# Shaping a Minibinder for a WhiB Family Regulator

The binder covers a largely helical surface of a WhiB family transcriptional regulator from Mycolicibacterium, where hydrophobic side chains lie among charged and polar ones. All structures and binding effects described here are computed, not measured.

Target sequence: MADTASGQPKTRVTGLCRYDDPDKWFPRHPVPRARVIRICNNCPFQPQCAQAALELAETDGVWAGVQLPGDRAEDSEMDAARDKLHKIAVRPLPPPEFKRRSDIAAAMRFVAAEQRKFAQAWNDAHDENHRRRAITSRKEQISA

Starting binder, 69 residues: NILDLLIDLIIGYLAGGDEEAEEKAEKLRKYLKKSKKYSKKFTERMEEIIDVLLKINKERKEERRRRRR

Co-folded model of the target and the binder:
Amino acid sequence: MADTASGQPKTRVTGLCRYDDPDKWFPRHPVPRARVIRICNNCPFQPQCAQAALELAETDGVWAGVQLPGDRAEDSEMDAARDKLHKIAVRPLPPPEFKRRSDIAAAMRFVAAEQRKFAQAWNDAHDENHRRRAITSRKEQISA
Amino acid sequence: NILDLLIDLIIGYLAGGDEEAEEKAEKLRKYLKKSKKYSKKFTERMEEIIDVLLKINKERKEERRRRRR
Repeated sequence: MADTASGQPKTRVTGLCRYDDPDKWFPRHPVPRARVIRICNNCPFQPQCAQAALELAETDGVWAGVQLPGDRAEDSEMDAARDKLHKIAVRPLPPPEFKRRSDIAAAMRFVAAEQRKFAQAWNDAHDENHRRRAITSRKEQISA
Repeated sequence: NILDLLIDLIIGYLAGGDEEAEEKAEKLRKYLKKSKKYSKKFTERMEEIIDVLLKINKERKEERRRRRR
């Protein structure tokens, strides 16, 4: 969720890209760029990703299907990219596309929920007895 | 994990061609089949999800033969 704690650097990007190499979302070549733009343009979380890029004032990488032009870009290029992001963040989707993306998001939620229920009992036992958590007394002892 | 495999399938469906999507779907199906952790109900729902994702237009696989299920 937030990268506040530790060790969870860029693997916490929003949407589908969280399960792929995050460096692919900073492409240097047209073919890989086109691929990730297609992913973003069909991502159920595209509006949230666009809003996040605007809130974070991002200047680089592909966000919500928009290649940001870099921190050395002319103001007009950056303004155009941010205008695209704003439109993506706020525009309603046509109903067939909304349904398609909603179905993808529902599938993701379904699998995540089942995995979490299953993994709750399984990961704890299977992750070797919470090798980290089973003896994570630091939080219990002092942090109250 | 299974969510990662589903995401791979979704990415293949959205960005790749039919071949990539089918490859990822096969990996997910093999995982479901070999893993005995999931209920029959969950597995059936997963097969429905896979079918929807492979069938971008509802008539691609609906032509006349359903060899899968």

Binder helix 1 lies along the target from V111 to I39, while helix 3 meets the target around F110. Each mutant is built on the running best and compared with it. Mutations always refer to the binder.

## 1. G16E and G17E

The double mutation G16E/G17E is strongly favored by the calculation. In the loop after helix 1, G16 only grazed target R35, and G17 had no stable partner. Now E16 rests against target R38 and hydrogen-bonds to N42, while E17 forms a salt bridge with R35. Acidic side chains plausibly complement this arginine-rich patch, although the pose also shifts and neither mutation is tested alone. Both pass into the new running best.

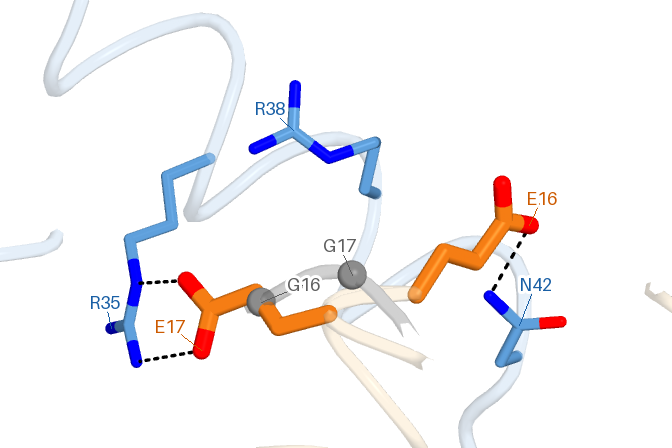
G16E and G17E beside target R35, R38 and N42, with old side chains gray, new ones orange and target residues blue. Each close-up shows one of several predicted models, with close polar atoms joined by dashes; the text goes by what most predictions agree on, which may be fewer bonds.

## 2. L3R, E17V and R60F

With L3R, E17V and R60F, predicted affinity decreases sharply. The mutant cannot be placed reliably, so only the old contacts offer clues. L3 lay against target E114, Q115 and F118, whereas R60, in helix 3, only brushed N42. Valine cannot reproduce E17's salt bridge to target R35, one possible cost.

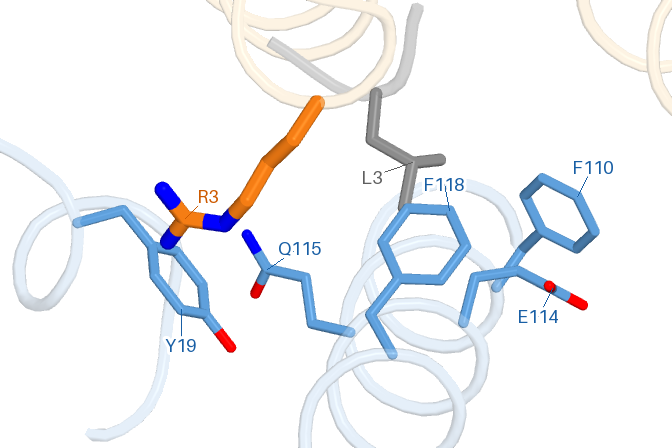
L3R laid onto the earlier pose, near target E114, Q115 and F118.

## 3. I7T, I10Y and L14W

Combining I7T, I10Y and L14W makes the modelled interface deteriorate greatly. Helix 1 shifts: position 7 trades target V111 for I39, and Y10 keeps L16 while leaving A107 for N42, I104 and M108. L14 nestled among target I39, N42 and I104, its backbone hydrogen-bonded to N42, but W14 merely skims R38 and N42. The aromatic rings may fit poorly here.

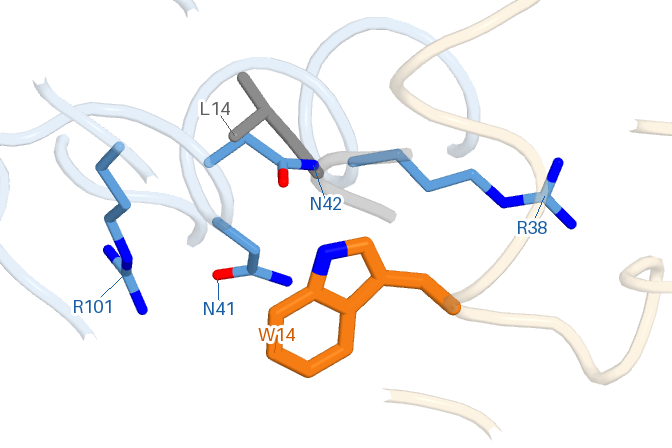
L14W near target R38 and N42, with the old binder laid onto the new pose.

## 4. I7S and I11T

The I7S/I11T mutant is far less likely to bind, by the model. I7 sat against target V111, which the smaller, polar serine scarcely reaches. Position 11 makes only glancing contacts before and after, so lost hydrophobic packing at position 7 is the likelier cause.

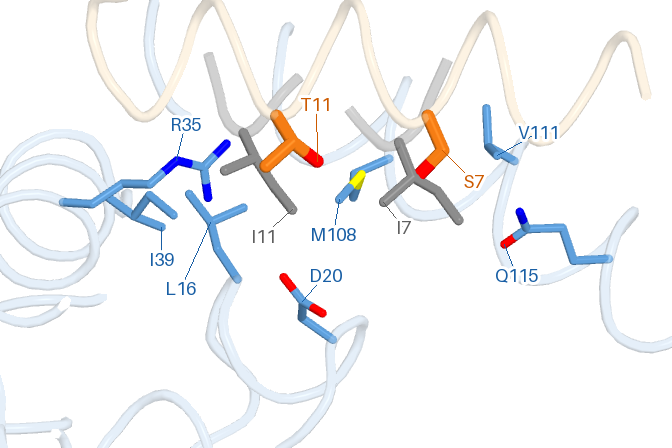
I7S and I11T among target L16, D20, I39, M108 and V111.

## 5. N1R, A15H and F42L

For N1R, A15H and F42L together, the predicted effect is strongly negative, and no dependable pose emerges. N1 had no lasting contact. A15 fitted against target R35 and I39, its backbone hydrogen-bonded to R38, and F42 in helix 3 met target F110 and E114. Histidine may crowd the first site, while leucine removes an aromatic partner from the second.

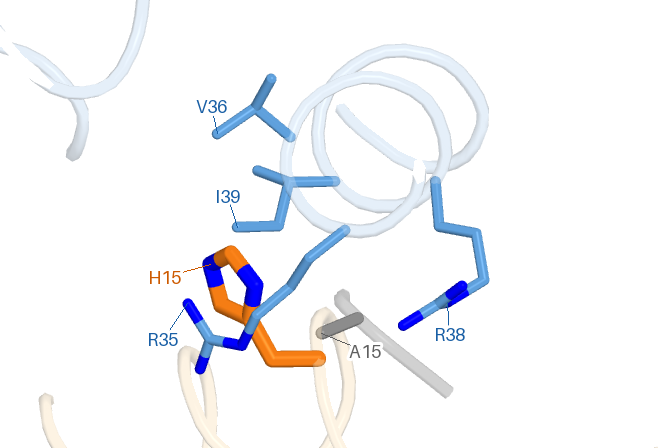
A15H laid onto the earlier pose, beside target R35, R38 and I39.

## 6. N1G and L3A

N1G with L3A is heavily disfavored by the calculation. Position 1 stays out of steady contact. Alanine gives up leucine's packing against target E114, Q115 and F118, and only grazes V111 and Q115. The start of helix 1 probably needs a longer side chain to reach this surface.

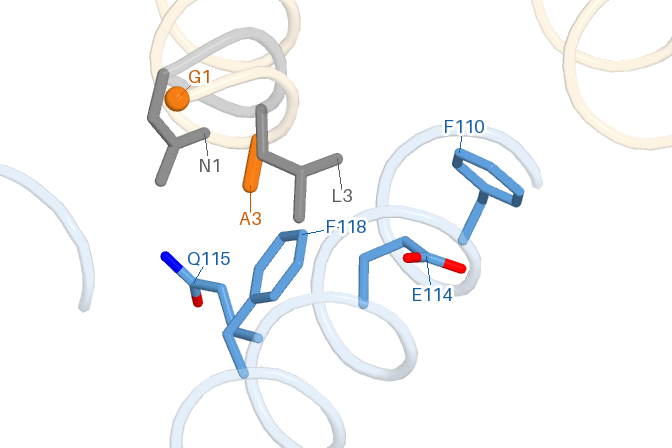
L3A and N1G, with target F110, E114, Q115 and F118.

## 7. L3M, I11R and A15L

Predicted affinity falls steeply with L3M, I11R and A15L. M3 retains target E114 and Q115 but exchanges F118 for V111. R11, replacing a loosely engaged isoleucine, meets target D20 and hydrogen-bonds to the Y19 backbone. L15 still touches target R35 and I39, but the backbone bond to R38 disappears, as does binder E59's salt bridge to target R100. Those losses may outweigh the new contacts.

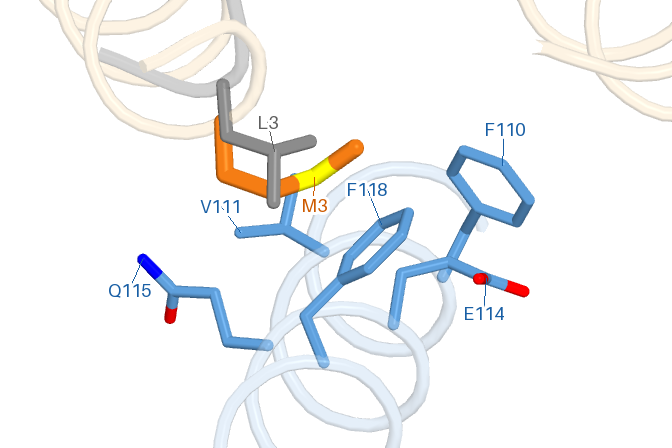
L3M beside target V111, E114, Q115 and F118.

## 8. R45K and V52I

R45K and V52I, both in helix 3, leave the binder much less likely to bind, by the model. R45 lay against target F110, and V52 against D103. The mutant's placement is uncertain, and the old contacts do not explain why such conservative changes cost so much.

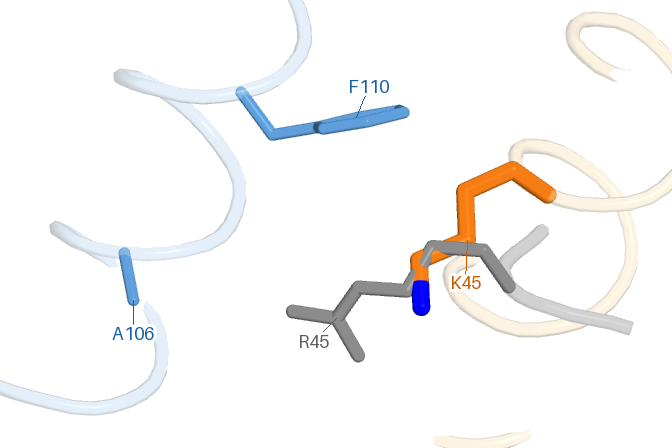
R45K near target A106 and F110.

## 9. I10G, A15Q and I49Y

The calculation strongly disfavors I10G, A15Q and I49Y in combination, and yields no trustworthy pose. Glycine removes the side chain that bridged target L16 and A107, and may weaken helix 1. Glutamine adds bulk where alanine met target R35 and I39, as tyrosine does where I49 met A107 and F110. Any of these could contribute.

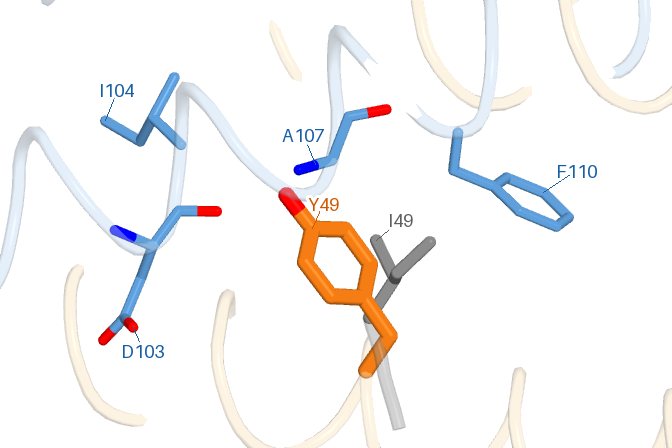
I49Y laid onto the earlier pose, near target D103, A107 and F110.

## 10. I7S and E44D

Pairing I7S with E44D has a large negative predicted effect. Serine again loses isoleucine's close fit with target V111, while position 44 in helix 3 has no stable target partner in either form. Together with mutant 4, this points to a need for hydrophobic bulk at position 7.

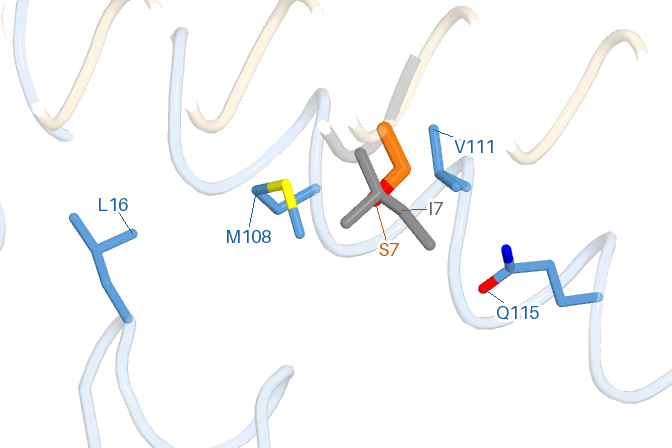
I7S with target L16, M108, V111 and Q115.

## 11. L6M and R60K

Under L6M and R60K, the modelled interface deteriorates severely, leaving the binder's position unresolved. L6 sat against target F110 and V111, while R60 lightly touched N42. Flexible methionine may fill leucine's place poorly, but the contacts do not establish a cause.

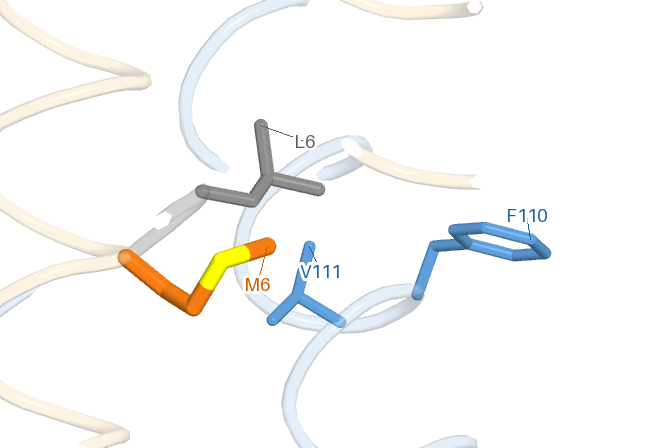
L6M beside target F110 and V111.

## 12. L14F and R45G

L14F plus R45G greatly decreases predicted affinity, and no reliable complex is obtained. A rigid ring may not fit leucine's site among target I39, N42 and I104. Glycine, meanwhile, removes the arginine side chain that covered target F110 and could loosen helix 3.

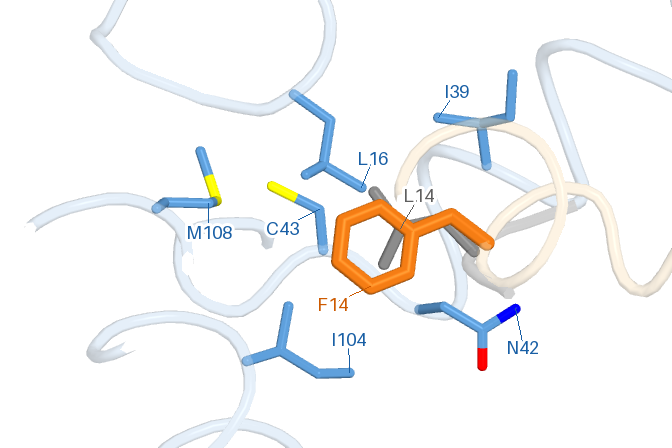
L14F among target L16, I39, N42 and I104.

## 13. L14M and A15G

The predicted effect of L14M with A15G is also strongly negative. M14 keeps only target N42, losing I39 and I104, and G15 leaves R35 and I39. Both backbone hydrogen bonds vanish, the pose shifts, and binder E17 loses its salt bridge to target R35. The end of helix 1 seems to position the neighboring loop.

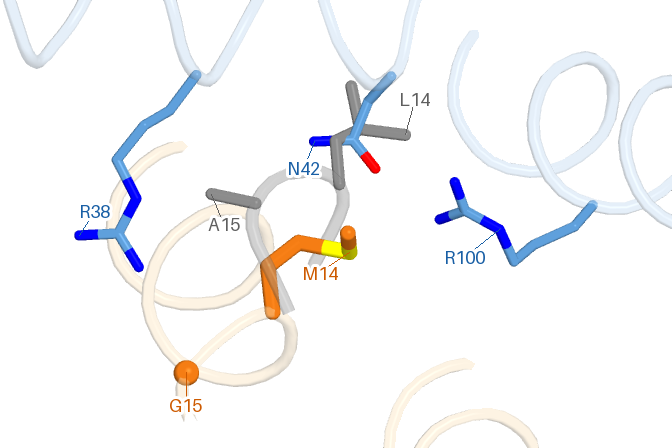
L14M and A15G near target R38, N42 and R100, with the old binder laid onto the new pose.

## 14. I7E and A15F

By the model, I7E and A15F make binding far less likely, with no convincing pose. Glutamate puts a charge where isoleucine met hydrophobic target V111. Phenylalanine puts a large ring where alanine sat close to target R35 and I39. Either mismatch could be responsible.

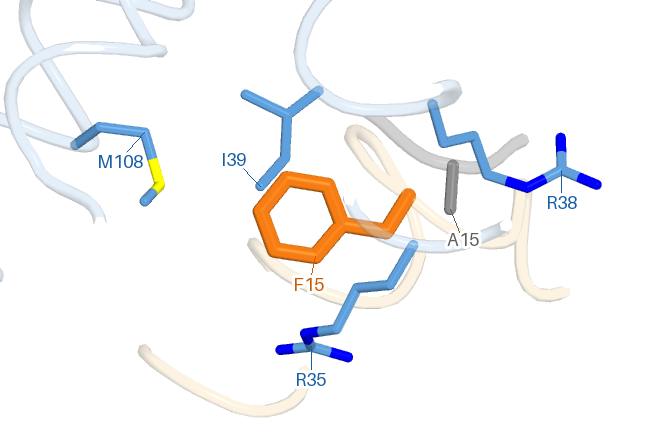
A15F with target R35, R38, I39 and M108.

## 15. I11T, Y13L and Y31E

With I11T, Y13L and Y31E, the modelled interface improves. T11 settles against target L16, which isoleucine only brushed. Positions 13, in helix 1, and 31, in helix 2, have no steady target contact before or after, so any contribution from them is probably indirect. No mutation can be credited alone, but threonine's compatibility here reinforces the suspicion of I7S in mutant 4. All three are carried into the running best.

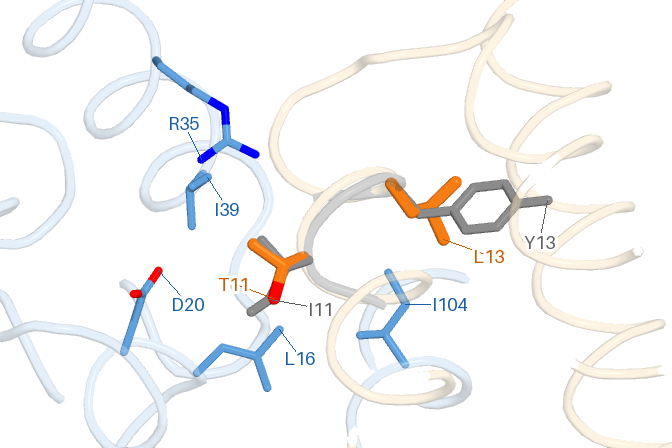
I11T and Y13L, with target L16, D20, R35, I39 and I104.

## 16. L6F, L13Y and E63L

Introducing L6F, L13Y and E63L sharply decreases predicted affinity and leaves the pose in doubt. Phenylalanine may crowd target F110 and V111, where leucine fitted. Leucine cannot maintain the salt bridge from E63 in helix 3 to target R100. L13Y restores the original residue at a position that had no stable contact.

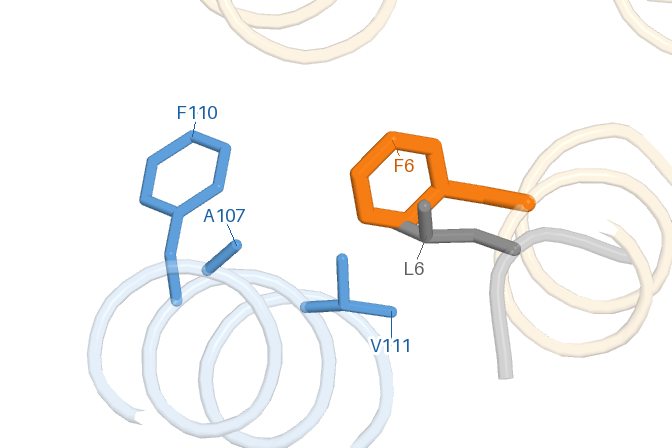
L6F beside target A107, F110 and V111.

## What this target wants from a binder

The best design is mutant 15, carrying I11T, Y13L, G16E, G17E and Y31E. Its interface is confidently modelled, and the calculation strongly favors it over the start.

Final sequence: NILDLLIDLITGLLAEEDEEAEEKAEKLRKELKKSKKYSKKFTERMEEIIDVLLKINKERKEERRRRRR

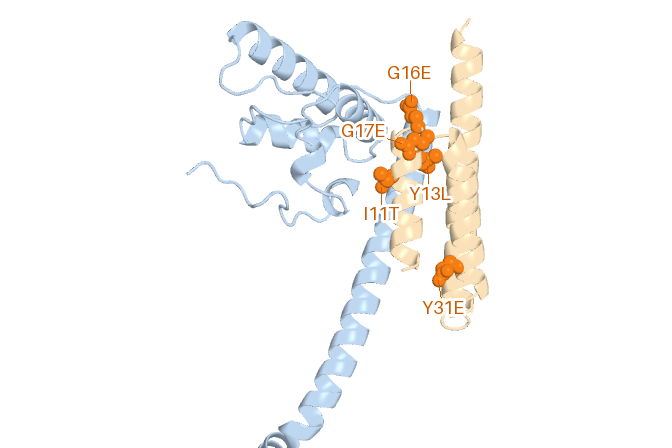
The final complex, with the target pale blue, the binder pale orange and side chains that differ from the start as orange spheres.

Along helix 1, the predictions favor branched aliphatic side chains: L3 against target E114 and Q115, L6 against F110 and V111, I7 against Y19 and V111, I10 against L16, A107 and M108, and L14 against L16, I39, N42 and I104. Threonine is accommodated at position 11. Alanine suits position 15, perhaps because it packs while letting the backbone approach target R38. In the following loop, the favored glutamates E16 and E17 engage target R35, R38 and N42.

On helix 3, binder F42, R45, M46 and I49 surround target F110. Further along, V52 meets target D103, I56 meets R100 and I104, R60 hydrogen-bonds to N42, and E63 pairs with R100.

The predictions argue against shrinking positions 3 or 7, making position 7 polar, placing aromatic rings at 6, 10 or 14, replacing A15, or removing the acidic partners of the target's arginines. Because every mutant combines mutations, these preferences are inferences from patterns rather than isolated effects.